The starting design is a 91-residue minibinder that rests two helices against its target, a nuclear transport factor 2 family protein from Nocardia. Every structure and outcome here is a computed prediction, untested at the bench.

Target sequence: MTSFSVPEADDRVQITSLVSRYYRAVDEQRVDRALVDAVFTEDGRWVGPTGKARVGREVIADQQAKAVSMFRATHHVTSDYLVDVDGDTARLRANLTAMHLWGAGATDPAALESHFLAGGVFDGTAVRTEEGWRLSELTLRIVWRTGALPIHVDPESL

Starting binder: SDDDEPFVVINMPKKDFELLAKIFEIFKDDFADEYKFEIFEEDGLPVLIVIDKKTGKIYKFIVDDNKKQDPRKLKRFLFKIKPKIFSLFVL

Predicted structure:
Amino acid sequence: MTSFSVPEADDRVQITSLVSRYYRAVDEQRVDRALVDAVFTEDGRWVGPTGKARVGREVIADQQAKAVSMFRATHHVTSDYLVDVDGDTARLRANLTAMHLWGAGATDPAALESHFLAGGVFDGTAVRTEEGWRLSELTLRIVWRTGALPIHVDPESL
Amino acid sequence: SDDDEPFVVINMPKKDFELLAKIFEIFKDDFADEYKFEIFEEDGLPVLIVIDKKTGKIYKFIVDDNKKQDPRKLKRFLFKIKPKIFSLFVL
Repeated sequence: MTSFSVPEADDRVQITSLVSRYYRAVDEQRVDRALVDAVFTEDGRWVGPTGKARVGREVIADQQAKAVSMFRATHHVTSDYLVDVDGDTARLRANLTAMHLWGAGATDPAALESHFLAGGVFDGTAVRTEEGWRLSELTLRIVWRTGALPIHVDPESL
Repeated sequence: SDDDEPFVVINMPKKDFELLAKIFEIFKDDFADEYKFEIFEEDGLPVLIVIDKKTGKIYKFIVDDNKKQDPRKLKRFLFKIKPKIFSLFVL
């Protein structure tokens, strides 16, 4: 049985905190360049479930801020972190459950037609920089999803 | 039937048109391998053209708040792109 050293345990906390701070900012609708600079490396890669990579801090910040703006609110929960630190690099994996509430068409956040819910898995890599740990890649894979499309076909039109 | 038509006109309420157009604009790079699109005006009204690159099928979306037309074409198009849309929006 292998235990983690104290420095490795600290690294694991720093690395998991990157993802937590990122999704707190997403849920607060505060995705900007300063956040992305603090979380991702300069050439960092954010690979969404379609397989499309967003490469570089400016691209990540711009695309993610625009995507977040499509929702009235989101709520991300990440868990079950596995982090393997090897010197100045690390790999990570975590689970994600994410609620997405569509825009102003719904007054009740619990209404089913107002949202979609998804569960997925992150895989990622991180590197130690002079400014601390940063994600060099984060890849999201969807496992399940449920809820409404953003455009509703009116049943009365049928 | 509708699947055989190379060119389809789809009417939708203004709010749905605006959301669909915004989705294609924000996520144009995510759609680019499968679709190309253009937004412009005809007779003072906005139009969205979407072309399926694999089949060549053309979808023309126009604003119609009267709700007098059959929405089956819209439902079919939305179900065609549903897996991509859900994947795009998981942040």

The binder's first helix runs from target Ile151 past Met70 to Lys52 and Arg54. Its second follows the target loop from Leu158 back to Leu149, then brings the binder's tail against target Phe71, Phe116 and Ile142. Each mutant is made from, and compared with, the best design so far, called the template.

Q: Binder Pro71, in the second helix, lies against target Ser157 and Leu158. Does changing proline 71 to threonine gain or lose predicted affinity?

A: Neither, so the template stays. Threonine keeps target Ser157 and trades Leu158 for Val153 and Asp154, apparently an even exchange.

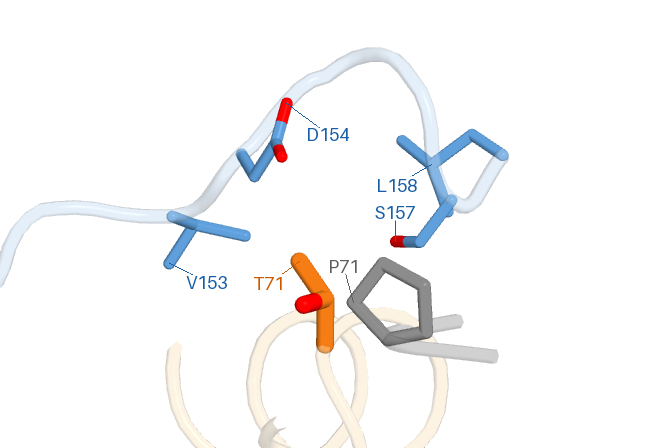
Proline 71 to threonine, with the old side chain gray, the new one orange, and target Val153, Asp154, Ser157 and Leu158 blue. The close-ups each come from a single predicted structure, whose polar contacts are dashed; only those that persist from model to model count as bonds in the text.

Q: At that same contact with target Ser157 and Leu158, does proline 71 to histidine weaken or strengthen the modelled grip?

A: It is essentially unchanged, and proline remains. Histidine only grazes target Asp154 and Ser157, which suggests that close packing here matters little.

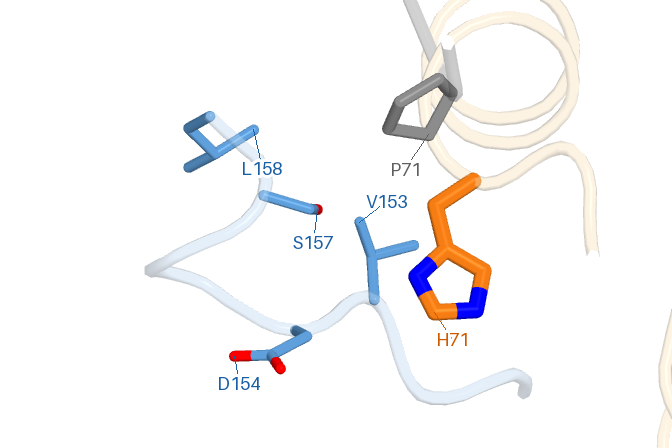
Proline 71 to histidine, beside target Asp154, Ser157 and Leu158.

Q: Farther along the second helix, Phe86 touches target Phe116, Arg145, Ala148 and Leu149. Binder Phe89 meets target Met70, Phe71, Trp102 and Phe116, and its backbone hydrogen-bonds to His100. Is phenylalanine 86 to glutamine, together with phenylalanine 89 to arginine, worth making?

A: Probably not; binding is predicted to fall sharply, and both are dropped. The mutant cannot be placed on the target with confidence. Polar side chains plausibly suit this greasy surface poorly, though the pair does not separate their effects.

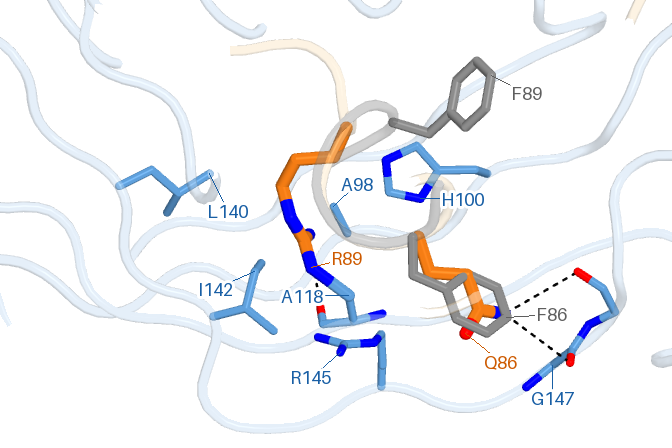
Phenylalanine 86 to glutamine and phenylalanine 89 to arginine, with target His100, Ile142 and Arg145.

Q: Now take binder Phe89 alone, among target Met70, Phe71, Trp102 and Phe116. Does phenylalanine 89 to lysine lose or gain affinity?

A: Neither is predicted, and the template holds. Lysine lies against target His100 and Phe116, while binder Leu88 and Val90 lose some packing. Its long hydrocarbon stem may partly stand in for the ring.

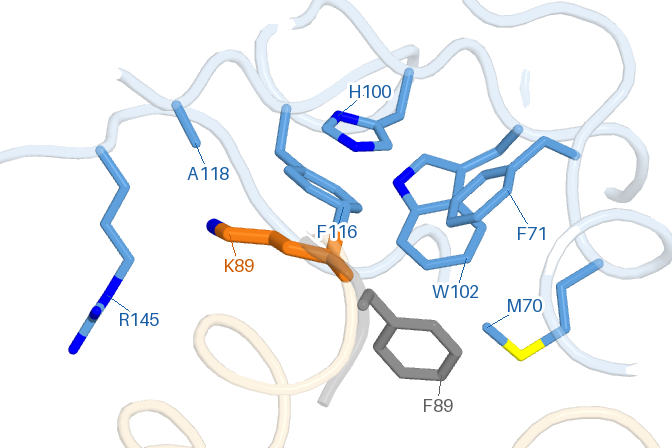
Phenylalanine 89 to lysine, among target Phe71, His100, Trp102 and Phe116.

Q: In the first helix, Asp30 forms a salt bridge with target Arg54, hydrogen-bonds to Thr50 and touches Lys52. Does aspartate 30 to glutamine loosen or tighten the grip?

A: The computed grip is about the same, so aspartate stays. Glutamine retains only target Lys52, which also gains a hydrogen bond to the backbone of binder Asp29. Perhaps the salt bridge is worth little, or new contacts offset its loss.

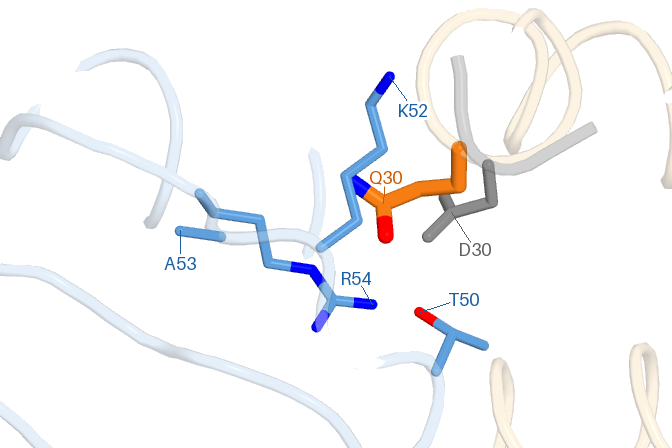
Aspartate 30 to glutamine, near target Thr50, Lys52 and Arg54.

Q: Return to binder Phe86, set against target Phe116, Arg145, Ala148 and Leu149. Is phenylalanine 86 to leucine worthwhile?

A: Probably, yes. A large gain in binding is predicted, and this mutant becomes the template. Leucine keeps those partners except Ala148. Nearby, binder Leu78 reaches target Leu149, and binder Lys82 hydrogen-bonds to the backbone of target Gly147. A smaller but still hydrophobic side chain may let the helix settle better against the loop.

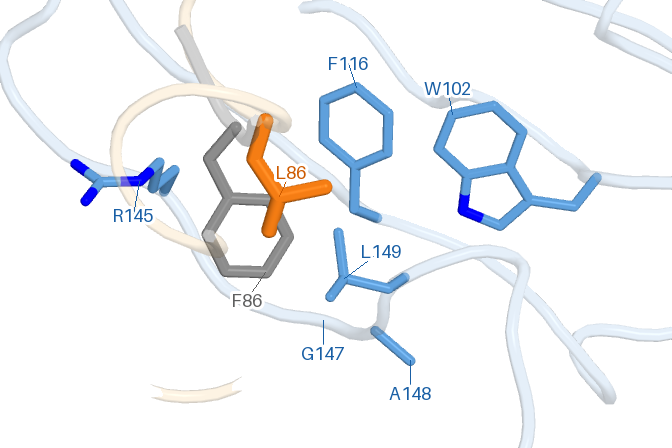
Phenylalanine 86 to leucine, with target Phe116, Arg145, Gly147 and Leu149.

Q: In this template, Leu19 of the first helix leans on target Ile151. Does leucine 19 to asparagine lose or gain affinity?

A: It gains predicted affinity and is carried forward. Asparagine touches target Met70 and Pro150 and hydrogen-bonds to the Pro150 backbone, while binder Asp16 bonds to the backbone of target His152. The amide probably helps by satisfying a backbone carbonyl, which leucine cannot do.

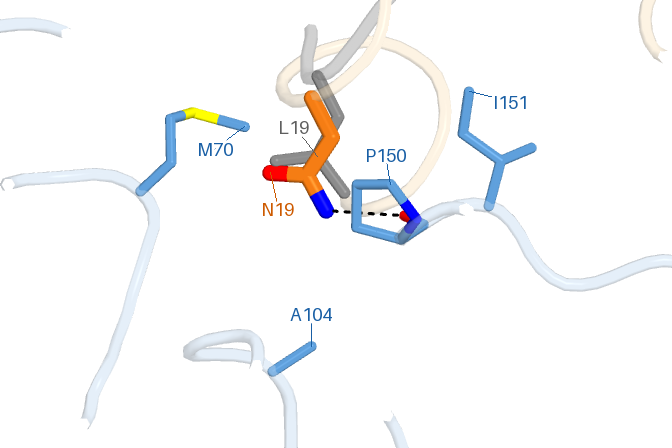
Leucine 19 to asparagine, beside target Met70, Pro150 and Ile151.

Q: Leu78, midway along the second helix, nestles against target Leu149 and Ile151. Does leucine 78 to valine weaken or strengthen the hold?

A: It weakens the predicted hold, so leucine stays. Valine touches target Val153 but loses both former partners, probably because it is too short to reach them.

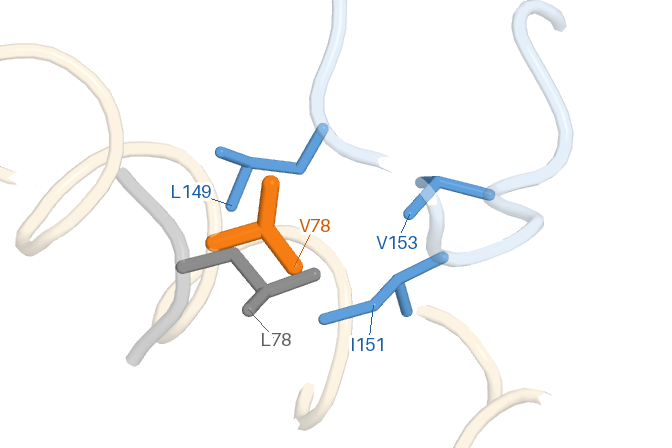
Leucine 78 to valine, with target Leu149, Ile151 and Val153.

Q: Asp33, in the first helix, makes a salt bridge with target Lys52, and binder Pro71 now just brushes target Val153, Asp154 and Glu156. Is aspartate 33 to serine, with proline 71 to tyrosine, worth making?

A: Not for binding; no change is expected, and neither is kept. Serine has no lasting contact, while tyrosine rests on target Val153 and Asp154. The effects might cancel, or both might be small.

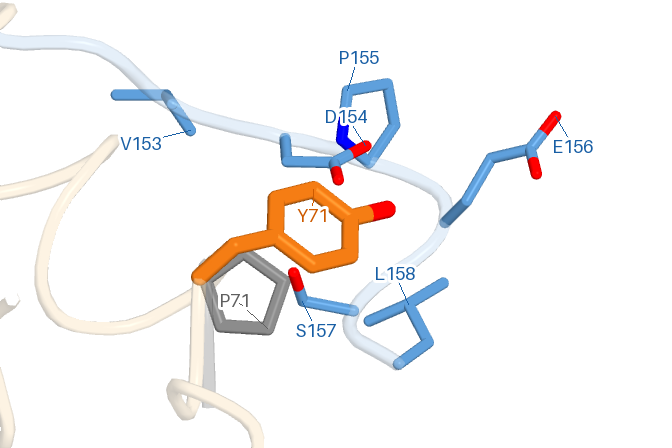
Proline 71 to tyrosine, along target Val153, Asp154 and Glu156.

Q: Binder Pro71 still skims that loop, and Phe79 in the same helix has no steady partner on the target. Does proline 71 to glycine, with phenylalanine 79 to aspartate, lose or gain affinity?

A: A gain is predicted, and both enter the template. Glycine hardly meets the target and aspartate makes no lasting contact, so their own contacts do not explain it. Binder Gln69, however, gains hydrogen bonds to target Ser157 and the His152 backbone. Glycine may free the neighboring chain to shift, or aspartate may better suit a position facing water, but neither can be credited alone.

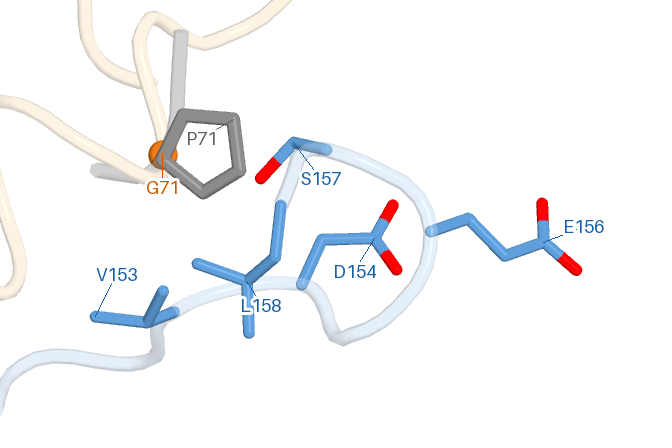
Proline 71 to glycine, near target Val153, Ser157 and Leu158.

Q: Binder Leu86 sits among target Phe116, Arg145 and Leu149. Does leucine 86 to lysine weaken or strengthen the grip?

A: It greatly weakens the modelled grip, and leucine is retained. Lys86 touches target Arg145 and bonds to it through its own backbone, but loses Phe116 and Leu149. The likely costs are lost hydrophobic packing and a positive charge placed beside arginine.

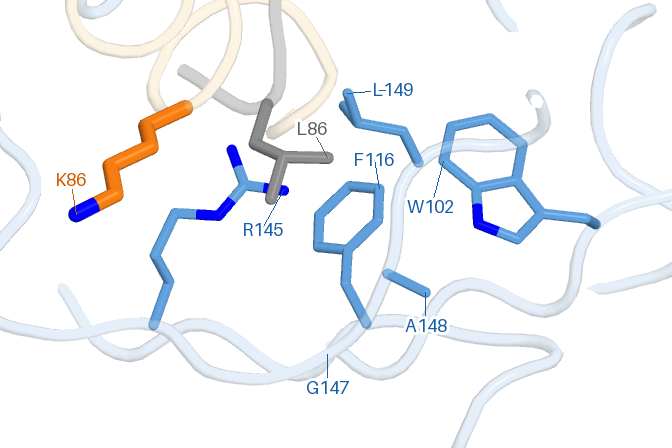
Leucine 86 to lysine, with target Phe116, Arg145 and Leu149.

Q: Phe27, in the first helix, now rests on target Gln63, and binder Phe89 on target Ala67, Met70, Phe71, Trp102 and Phe116. Is phenylalanine 27 to aspartate, with phenylalanine 89 to glutamine, worthwhile?

A: Probably not; a steep fall in binding is predicted, and the template stands. Aspartate scarcely reaches target Gln63, and glutamine keeps only Trp102 and Phe116. Losing both rings may remove too much packing. Since lysine is tolerated at 89 in an earlier template, we cannot simply blame the missing ring there.

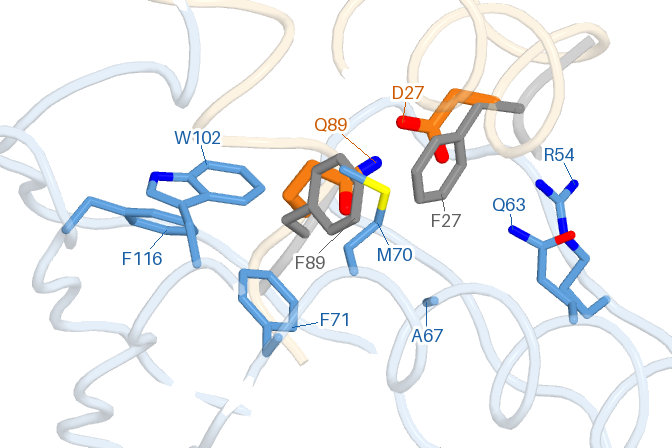
Phenylalanine 27 to aspartate and phenylalanine 89 to glutamine, with target Gln63, Met70, Trp102 and Phe116.

Q: Binder Asn19 touches target Met70 and hydrogen-bonds to the Pro150 backbone. Does asparagine 19 to tyrosine lose or gain affinity?

A: It loses predicted affinity, so asparagine remains. Tyrosine lies against target Met70 and Ile151, but the Pro150 bond disappears, as does the bond from binder Asp16 to target His152. As with leucine here, bulk seems a poor replacement for hydrogen bonding to the loop.

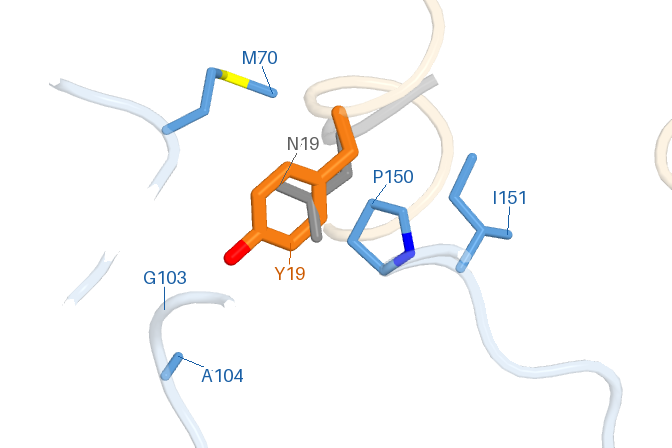
Asparagine 19 to tyrosine, beside target Met70, Pro150 and Ile151.

Q: Consider binder Leu86 again, in contact with target Phe116, Arg145 and Leu149. Does leucine 86 to valine loosen or tighten the hold?

A: The computed hold is much looser, and the substitution is set aside. Valine reaches only target Arg145. Hydrophobic character alone appears insufficient: valine is probably too short, and phenylalanine bulkier than the site prefers.

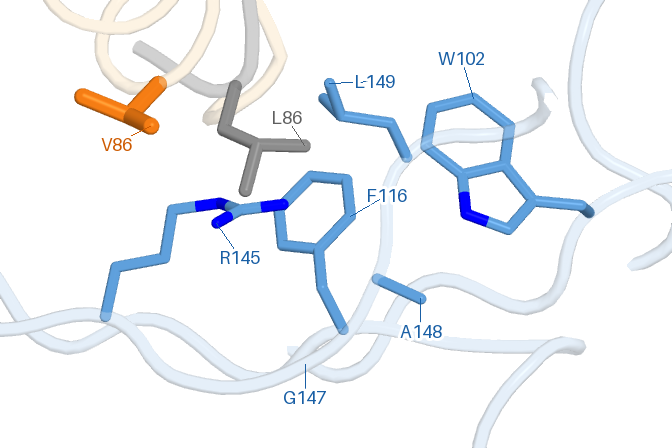
Leucine 86 to valine, with target Phe116, Arg145 and Leu149.

Q: Next door, binder Ser87 makes only glancing contact with target Pro49, Thr50, Ile142 and Arg145. Is serine 87 to asparagine worth it?

A: Not for binding, which is expected to stay level, so serine is kept. Asparagine meets target Pro49 and Ile142 and hydrogen-bonds to Arg145, while binder Lys84 leaves target Thr50. The new contacts may merely repay that loss and the cost of stripping water from an amide.

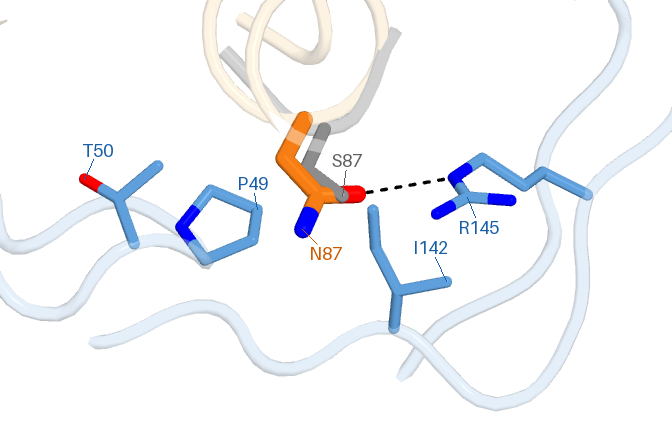
Serine 87 to asparagine, among target Pro49, Thr50, Ile142 and Arg145.

The best design of the series carries leucine 19 to asparagine, proline 71 to glycine, phenylalanine 79 to aspartate and phenylalanine 86 to leucine. It is predicted to bind far better than the start, with a confidently modelled interface.

Final binder: SDDDEPFVVINMPKKDFENLAKIFEIFKDDFADEYKFEIFEEDGLPVLIVIDKKTGKIYKFIVDDNKKQDGRKLKRFLDKIKPKILSLFVL

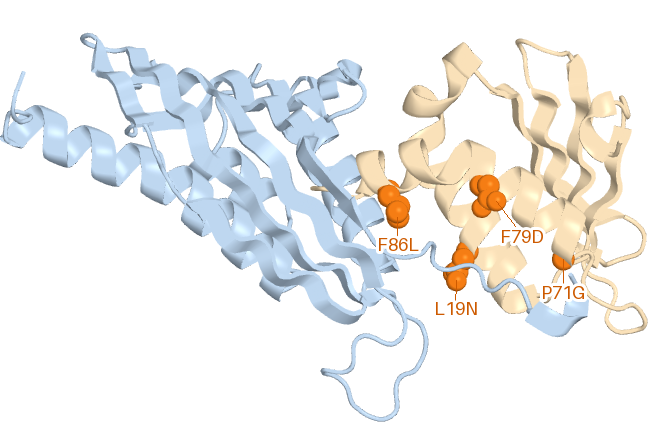
The whole final complex, with the target pale blue, the binder pale orange, and side chains that differ from the start as orange spheres.

What, then, does this target want? The predictions favor a close fit to its loop from Gly147 to His152 and the adjoining Phe116. On the binder, that means leucine at 86 to span target Phe116 and Leu149, leucine at 78 to reach target Leu149 and Ile151, and asparagine at 19 to bond with the target's Pro150 backbone. Binder Gly71 and Asp79 are favored as a pair. Binder Leu20, Ile23, Ile26, Ile85, Val90 and Leu91 supply further hydrophobic contact, though no mutant tests them.

The predictions are indifferent to the single substitutions at binder positions 30, 71, 87 and 89. They disfavor lysine at 86, shortening either 78 or 86 to valine, leucine or tyrosine at 19, and making 89 polar together with 27 or 86.